Mutational analysis of a minibinder against interleukin 32

The target was interleukin 32 from Pteropodinae, possibly a single domain of it.

Target sequence: MKPKEVEGLRACMHETVDEYCNQLNNASEDQQIESAQLRAKDRFEDVMLDTVRALYNDQNEESTPLLLEDQQELRRRFRRHTLEMEGPGDQQPGESLYDRVLRFFQRLLQHLQKVWQDVLTWVEEKTARLSSAVKTVWDAVKSFFSSMFSSMHQVFLSPLQV

Starting minibinder sequence: SEELRAALESLAASLAIALARMLVRLGYGPRLTEEELRSFDRLFERYDRAQRTASVEEIRRLAREFKRELAAEVRRVRARQ

Here is the predicted structure of the unmutated complex.
């Protein structure tokens, strides 16, 4: 991957966060929040798919670049994993906005983990040379996320004494 | 290659930092003081910038340091409550 491609993907991730936070701050209805959540999910999925495409094409300079058919197949495989969005009727009694945001965040990360596992499966089918690197990276990311979410979950679900 | 591994590690670290920013701003934002928010922002900016030029080994070390410092900030917020 070229340094410009890495920076472009990084910028997209941070823009997604900024856009989602702005949309949430400006939302007056639950449907606006749900739309913002779906948009953030779709953009993170696109970043992950674009990362795989760029890495595959750069690493295969001695072999055939990733064909359009392969990209379409990868997208079909990712569509098998859905993140069920919560509607207005799914709100639990006494649940705060923070509880909904935390639950969405936990579900989003579990979903992205499943998507990344499909990336590993697809890479193993195409080339063993990339699968070890991709697995190593995700093992580190998964360990990082698990530790971070456990800490944040404890604080967020431990409301202030009144 | 080593360059590829460094790029993958850097993107994974950046994803983790981006999601941590989201969680802090949305999960804690209304409950945090301005100084606490700036402290989290400085932490996130520092590690995002540092890992951009780091080797694979350095990115892994920075990730461990980031986890420890993030946990420390979370404990300070919990102790104030």
């Amino acid at each position: 991957m070229k340094p410009k491609e890495v920076e472009g993907l990084r910028a997209c991730m941070h823009e997604t966060v900024d856009e989602y936070c702005n949309q949430l701050n400006n939302a007056s209805e639950d449907q606006q929040i749900e739309s913002a959540q779906l948009r953030a999910k779709d953009r993170f999925e696109d970043v992950m798919l674009d990362t795989v495409r760029a890495l595959y094409n750069d690493q295969n300079e001695e072999s055939t670049p990733l064909l359009l058919e392969d990209q379409q197949e990868l997208r079909r495989r990712f569509r098998r994993h859905t993140l069920e969005m919560e509607g207005p009727g799914d709100q639990q009694p006494g649940e705060s906005l923070y509880d909904r945001v935390l639950r969405f965040f936990q579900r989003l990360l579990q979903h992205l983990q499943k998507v990344w596992q499909d990336v590993l499966t697809w890479v193993e089918e195409k080339t063993a040379r990339l699968s070890s690197a991709v697995k190593t990276v995700w093992d580190a990311v998964k360990s990082f996320f698990s530790s971070m979410f456990s800490s944040m979950h404890q604080v967020f679900l431990s409301p202030l004494q009144v | 290659s080593e360059e590829l591994r460094a790029a993958l590690e850097s993107l994974a670290a950046s994803l983790a930092i981006a999601l941590a920013r989201m969680l802090v701003r949305l999960g804690y934002g209304p409950r945090l003081t301005e100084e606490e928010l700036r402290s989290f922002d400085r932490l996130f900016e520092r590690y995002d910038r540092a890992q951009r030029t780091a080797s694979v080994e350095e990115i892994r070390r920075l990730a461990r340091e980031f986890k420890r410092e993030l946990a420390a900030e979370v404990r300070r917020v919990r102790a104030r409550q």

All structures and changes in binding described here were computational predictions, and none was confirmed by measurement.

When L4E and K67F were made in the starting binder, predicted binding rose sharply. In binder helix 3, K67 had only grazed target S147, whereas F67 packed against target M148, S151 and M152. In helix 1, E4 kept the leucine's contact with target L55 but placed a negative charge near target D58. An aromatic ring against two methionines seemed the likelier source of the gain, although neither mutation was tested alone. This variant became the parent.

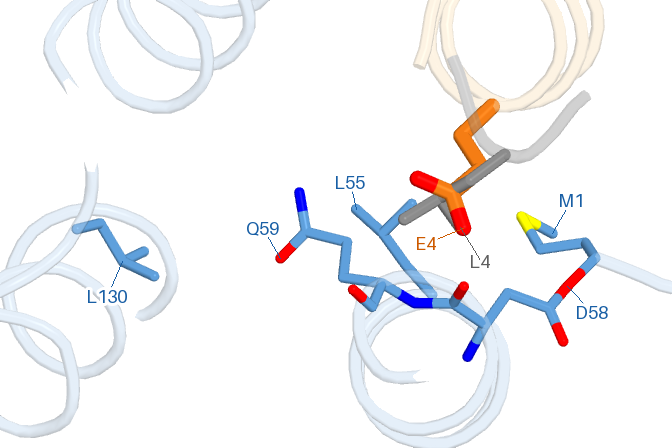
Binder mutation L4E near target L55, D58 and Q59, with the old side chain in gray, the new one in orange and target residues in blue. Each close-up shows one of several predicted models, with close polar atoms joined by dashes; the text goes by what most predictions agree on, which may be fewer bonds.

The result for L23A with F67L was much poorer predicted binding. In the parent, binder L23 lay against target L102, F105 and F156, and binder F67 against target M148, S151 and M152. The variant could not be placed reliably on the target. Both mutations shrank nonpolar side chains, which may have left these surfaces poorly covered.

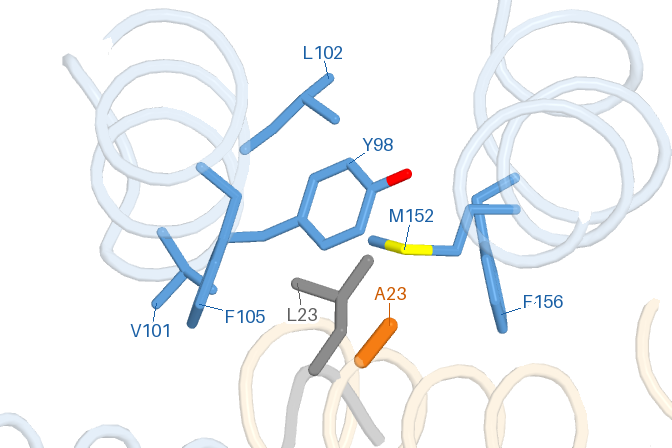
Binder mutation L23A with target L102, F105 and F156.

The sequence containing L8A and R25H was predicted to bind far more loosely than the parent. Binder L8 had packed against target L55 and V141, but alanine scarcely reached V141. Binder R25 had made marginal contact with target D18 and C21, and histidine held no lasting contact. Lost nonpolar packing and weaker attraction to the acidic D18 were both plausible causes.

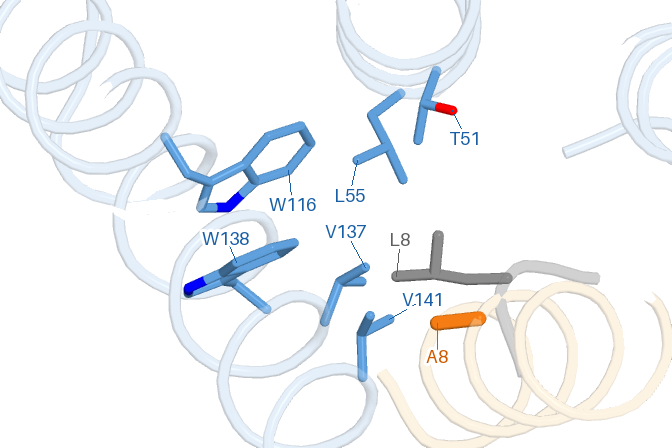
Binder mutation L8A with target L55, V137 and V141.

With E9L and A16F introduced, modelled binding went up. Binder A16 had contacted only target M148, while F16 reached target F145, M148, F149 and M152. Binder L9 kept the glutamate's contact with target F144 and added V141. Elsewhere, binder L15 gained target L109, and binder L8 lost target L55 and V141. Filling an aromatic and methionine-rich patch and removing a charge from a nonpolar surface could each have helped. Both mutations were carried forward.

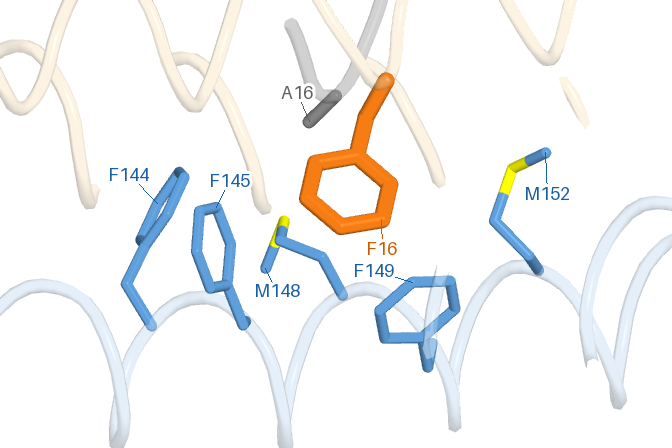
Binder mutation A16F with target F145, M148, F149 and M152.

For M22I with A63I, the outcome was much poorer computed binding. Binder M22 had rested on target V17, D18 and C21, and binder A63 on target F144 and M148. No dependable binding arrangement emerged for the variant. Isoleucine, which branches close to the backbone, may have fitted poorly in place of either the flexible methionine or the small alanine.

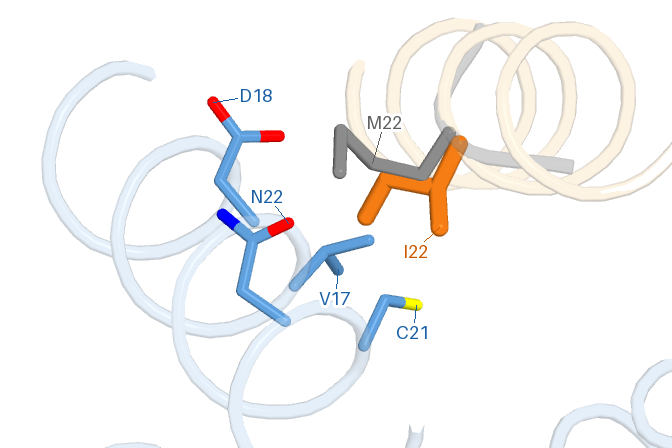
Binder mutation M22I, overlaid on the parent's pose, with target V17, D18 and C21.

The variant carrying M22I and G27K was expected to bind much more loosely. Binder I22 retained target V17 but exchanged D18 and C21 for Y20 and F105. Where binder G27 had only brushed target Y98, K27 made a backbone hydrogen bond to it, packed against target L102 and hydrogen-bonded to the backbone of target F156. However, binder E4, S14 and L15 lost contacts with target L55, H14 and L109, respectively, suggesting that helix 1 sat less well overall.

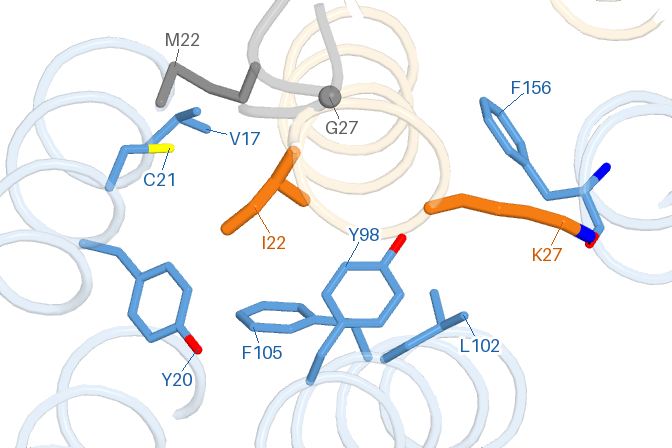
Binder mutations M22I and G27K with target V17, Y20, Y98, L102, F105 and F156.

When L19I and M22I were made together, predicted binding went down. Binder I19 kept the leucine's contact with target F105 and traded V17 for M152. Binder I22 held target V17 and C21 but lost D18, and hydrogen bonds from binder E4 to target Q59 and from binder S14 to target H14 disappeared. M22I had now appeared in three weaker variants, which cast suspicion on it without isolating it.

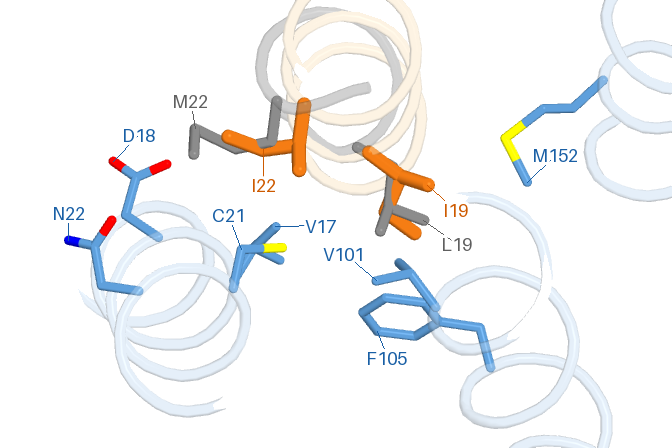
Binder mutations M22I and L19I with target V17, C21, F105 and M152.

The net effect of A12M with M22Y was far poorer predicted binding. Binder A12 had sat against target F144 and F145, whereas M12 contacted target M13, V141 and F144. Binder Y22 touched target V17 and C21, losing D18 and gaining no partner for its ring. Binder L15 also lost target L109. The added bulk may have kept helix 1 from settling closely.

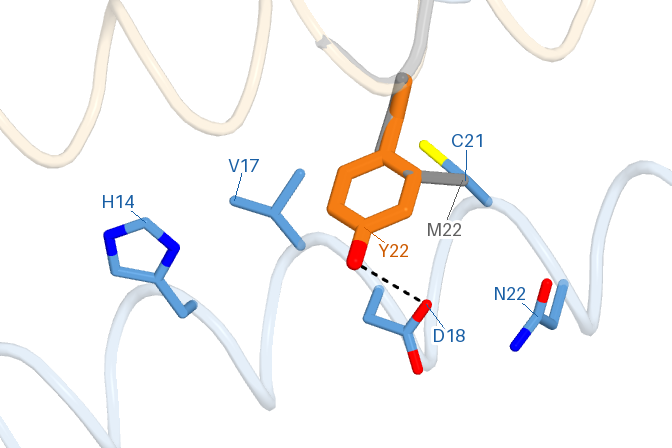
Binder mutation M22Y with target V17, D18 and C21.

The sequence containing S10R and L26A bound far more loosely in the prediction. Binder S10 had formed a backbone hydrogen bond with target R10, and binder L26 had packed against target C21, N25 and L97. Neither replacement kept a stable contact, and the binder adopted a different pose. Repulsion between the new arginine and target R10 could have contributed, as could the loss of the leucine's packing.

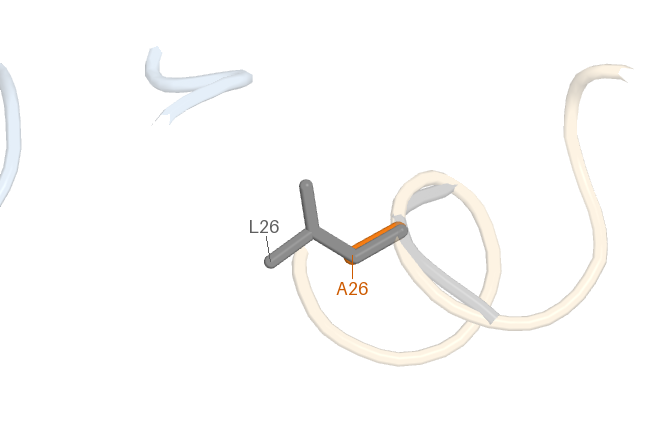
Binder mutation L26A, with the parent overlaid on the new pose and no target residue near enough to be drawn.

When G27K and R31H were introduced, predicted binding stayed about the same. Binder K27 again engaged target Y98, L102 and F156, while binder position 31 had no persistent contact as either residue. The pose shifted, and losses at binder E4 and L8 may have offset the new contacts. The parent was retained. Because G27K was tolerated here, M22I looked the likelier cause of the earlier decline with that pair.

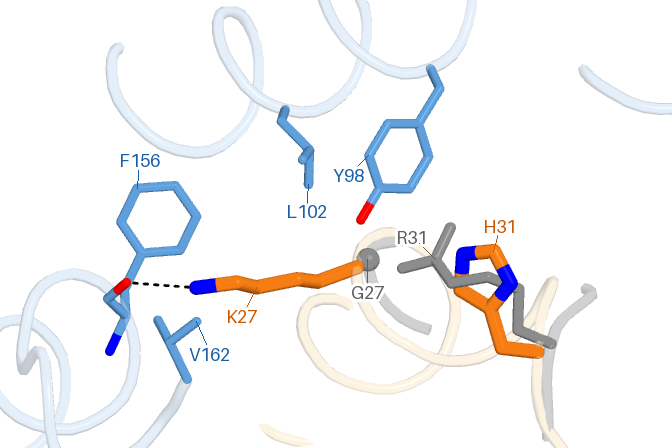
Binder mutations G27K and R31H, with the parent overlaid on the new pose, and target Y98, L102 and F156.

The outcome for F16I with L19Y was much poorer modelled binding. Binder I16 touched the same target residues as the phenylalanine, though perhaps less fully. Binder Y19 left the leucine's partners, target V17 and F105, for target F44, L108, L109, L112 and M152. Placing a large ring and a polar hydroxyl among these nonpolar residues may have been costly despite the wider contact. Binder E4 also lost target L55 and Q59.

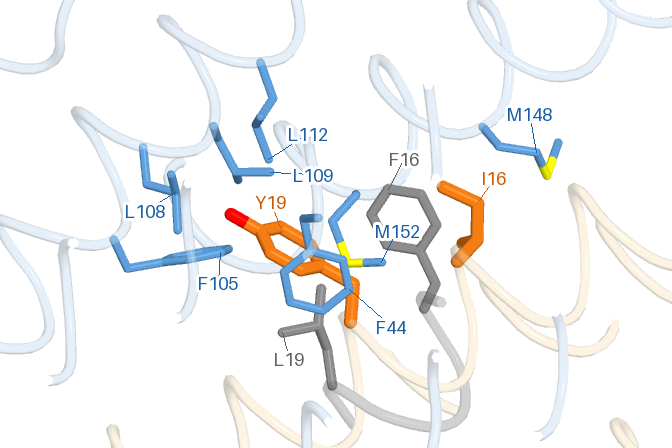
Binder mutations L19Y and F16I with target F44, F105, L109, M148 and M152.

The variant carrying R5E and L19I was predicted to bind more tightly. Binder R5 had packed against target A133, and E5 lay against target V137 instead. Binder I19 again kept target F105 and exchanged V17 for M152. Nearby, binder M22 lost target D18 but gained Y20, L24 and V101. This more nonpolar setting for the methionine might explain why L19I fared differently here than with M22I, although R5E could also have been responsible. Both mutations passed into the parent.

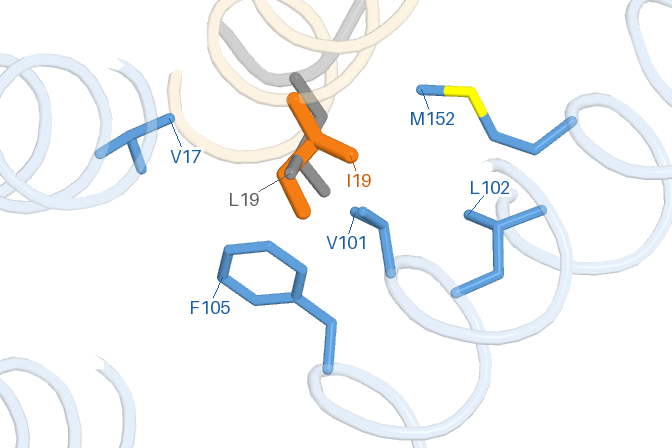
Binder mutation L19I with target V17, V101, F105 and M152.

With L11W and F16Y in the binder, computed binding fell steeply. Binder W11 kept the leucine's contacts with target L9 and M13 but exchanged V6 and R10 for V47, M48 and F145. Binder F16 had contacted target L109, F145, M148, F149 and M152, whereas Y16 reached only F144 and M148. The hydroxyl may have kept the ring out of its nonpolar pocket, and the tryptophan may have displaced the helix.

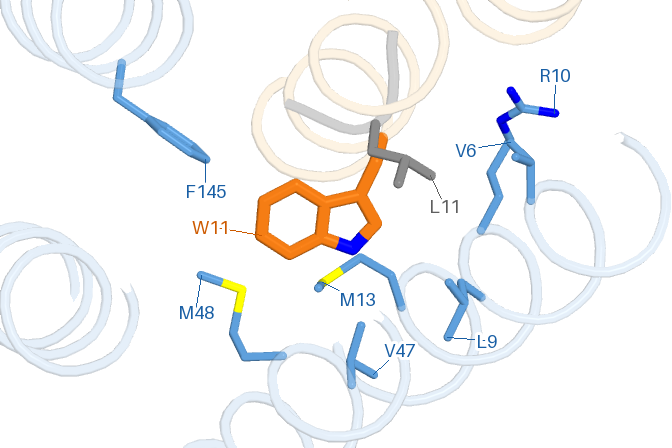
Binder mutation L11W with target L9, M13, V47, M48 and F145.

The result for S10W with R78Y was far poorer predicted binding. Binder S10 had hydrogen-bonded to target R10, while binder R78 had hydrogen-bonded to the backbone of target F156 and packed against target L160. The variant gave no trustworthy complex, so its contacts were unknown. Bulky rings may have been unable to reproduce these polar interactions.

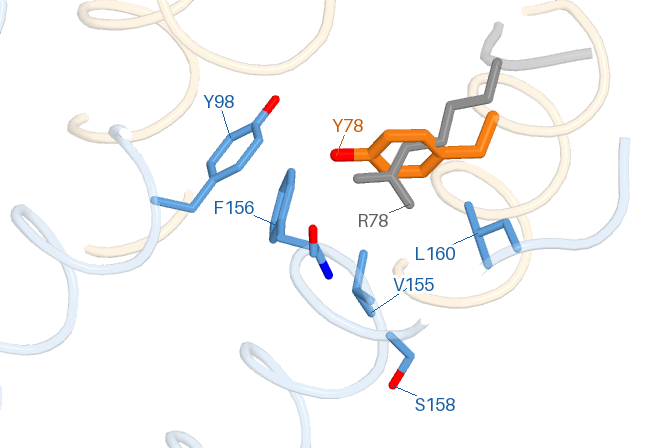
Binder mutation R78Y, overlaid on the parent's pose, with target F156, S158 and L160.

The sequence containing M22G and T33G was expected to bind more loosely. Binder M22 had contacted target V17, Y20, C21, L24, V101 and F105, while glycine only skimmed C21. Binder position 33, in a loop, had no consistent target contact before or after. The decline therefore probably reflected the missing methionine packing, possibly compounded by glycine's tendency to destabilize helices and loosen loops.

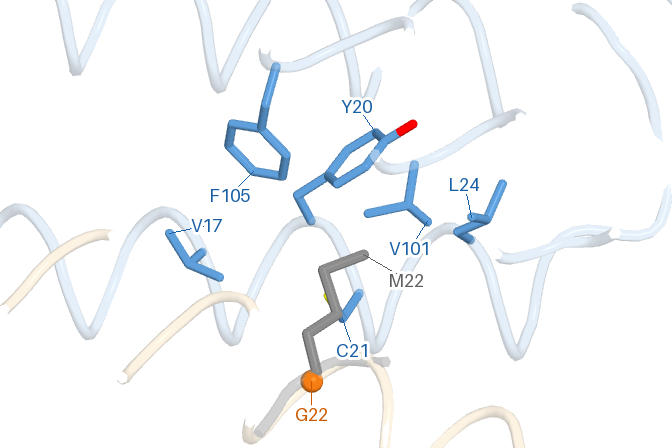
Binder mutation M22G with target V17, Y20, C21, L24, V101 and F105.

When D48Y and R78L were made, predicted binding dropped sharply. Binder D48, in helix 2, had hydrogen-bonded to target H14, and binder R78 to the backbone of target F156. No reliable placement was found for the variant. A leucine side chain cannot form a hydrogen bond, and tyrosine lacks the charge and short reach of aspartate, so either mutation could have removed a useful polar contact.

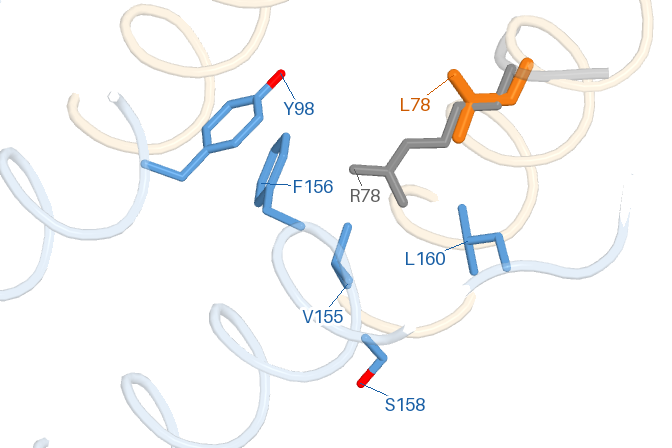
Binder mutation R78L, overlaid on the parent's pose, with target V155, F156 and L160.

The best design overall was the parent obtained with R5E and L19I, which also carried L4E, E9L, A16F and K67F. It was predicted to bind far better than the starting binder, and its interface was modelled with confidence.

Final sequence: SEEEEAALLSLAASLFIAIARMLVRLGYGPRLTEEELRSFDRLFERYDRAQRTASVEEIRRLAREFFRELAAEVRRVRARQ

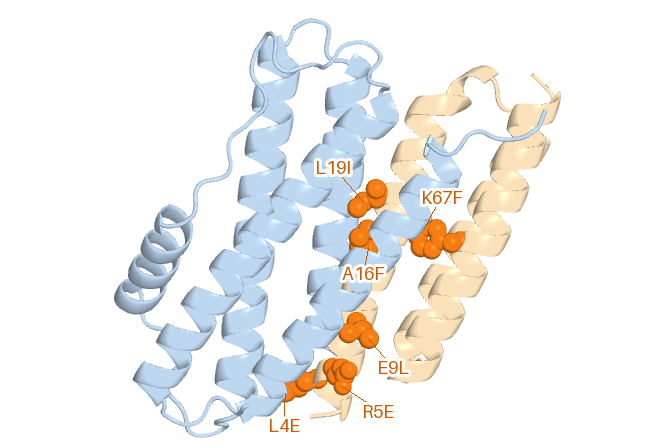
The final complex, with the target in pale blue, the binder in pale orange and side chains that differ from the start as orange spheres.

Taken together, the predictions favored a binder whose helices 1 and 3 covered a long nonpolar surface of the target. Because mutations came in pairs, preferences at single positions remained inferences. Phenylalanine was favored at binder positions 16 and 67, around target M148 and M152, and leucine at position 9, beside target V141. Binder position 19 accommodated leucine or isoleucine against target F105, and position 22 did best with methionine, which spanned target V17 to L24 and reached V101 and F105. Binder leucines 8, 11, 15, 23 and 26 extended the packing, with small alanines at 12 and 63 against target F144.

The predictions also favored keeping the polar contacts from binder S10 to target R10, binder D48 to target H14 and binder R78 to the backbone of target F156. Binder S14 and R21, which bonded to target H14 and D18, were never varied. The changes to avoid were those found in variants with weaker predicted binding: trimming binder leucines 8, 23 or 26 to alanine, replacing M22, F16 or F67, placing tyrosine at position 19, enlarging positions 10, 11, 12 or 63, and exchanging D48 or R78 for aromatic or nonpolar residues.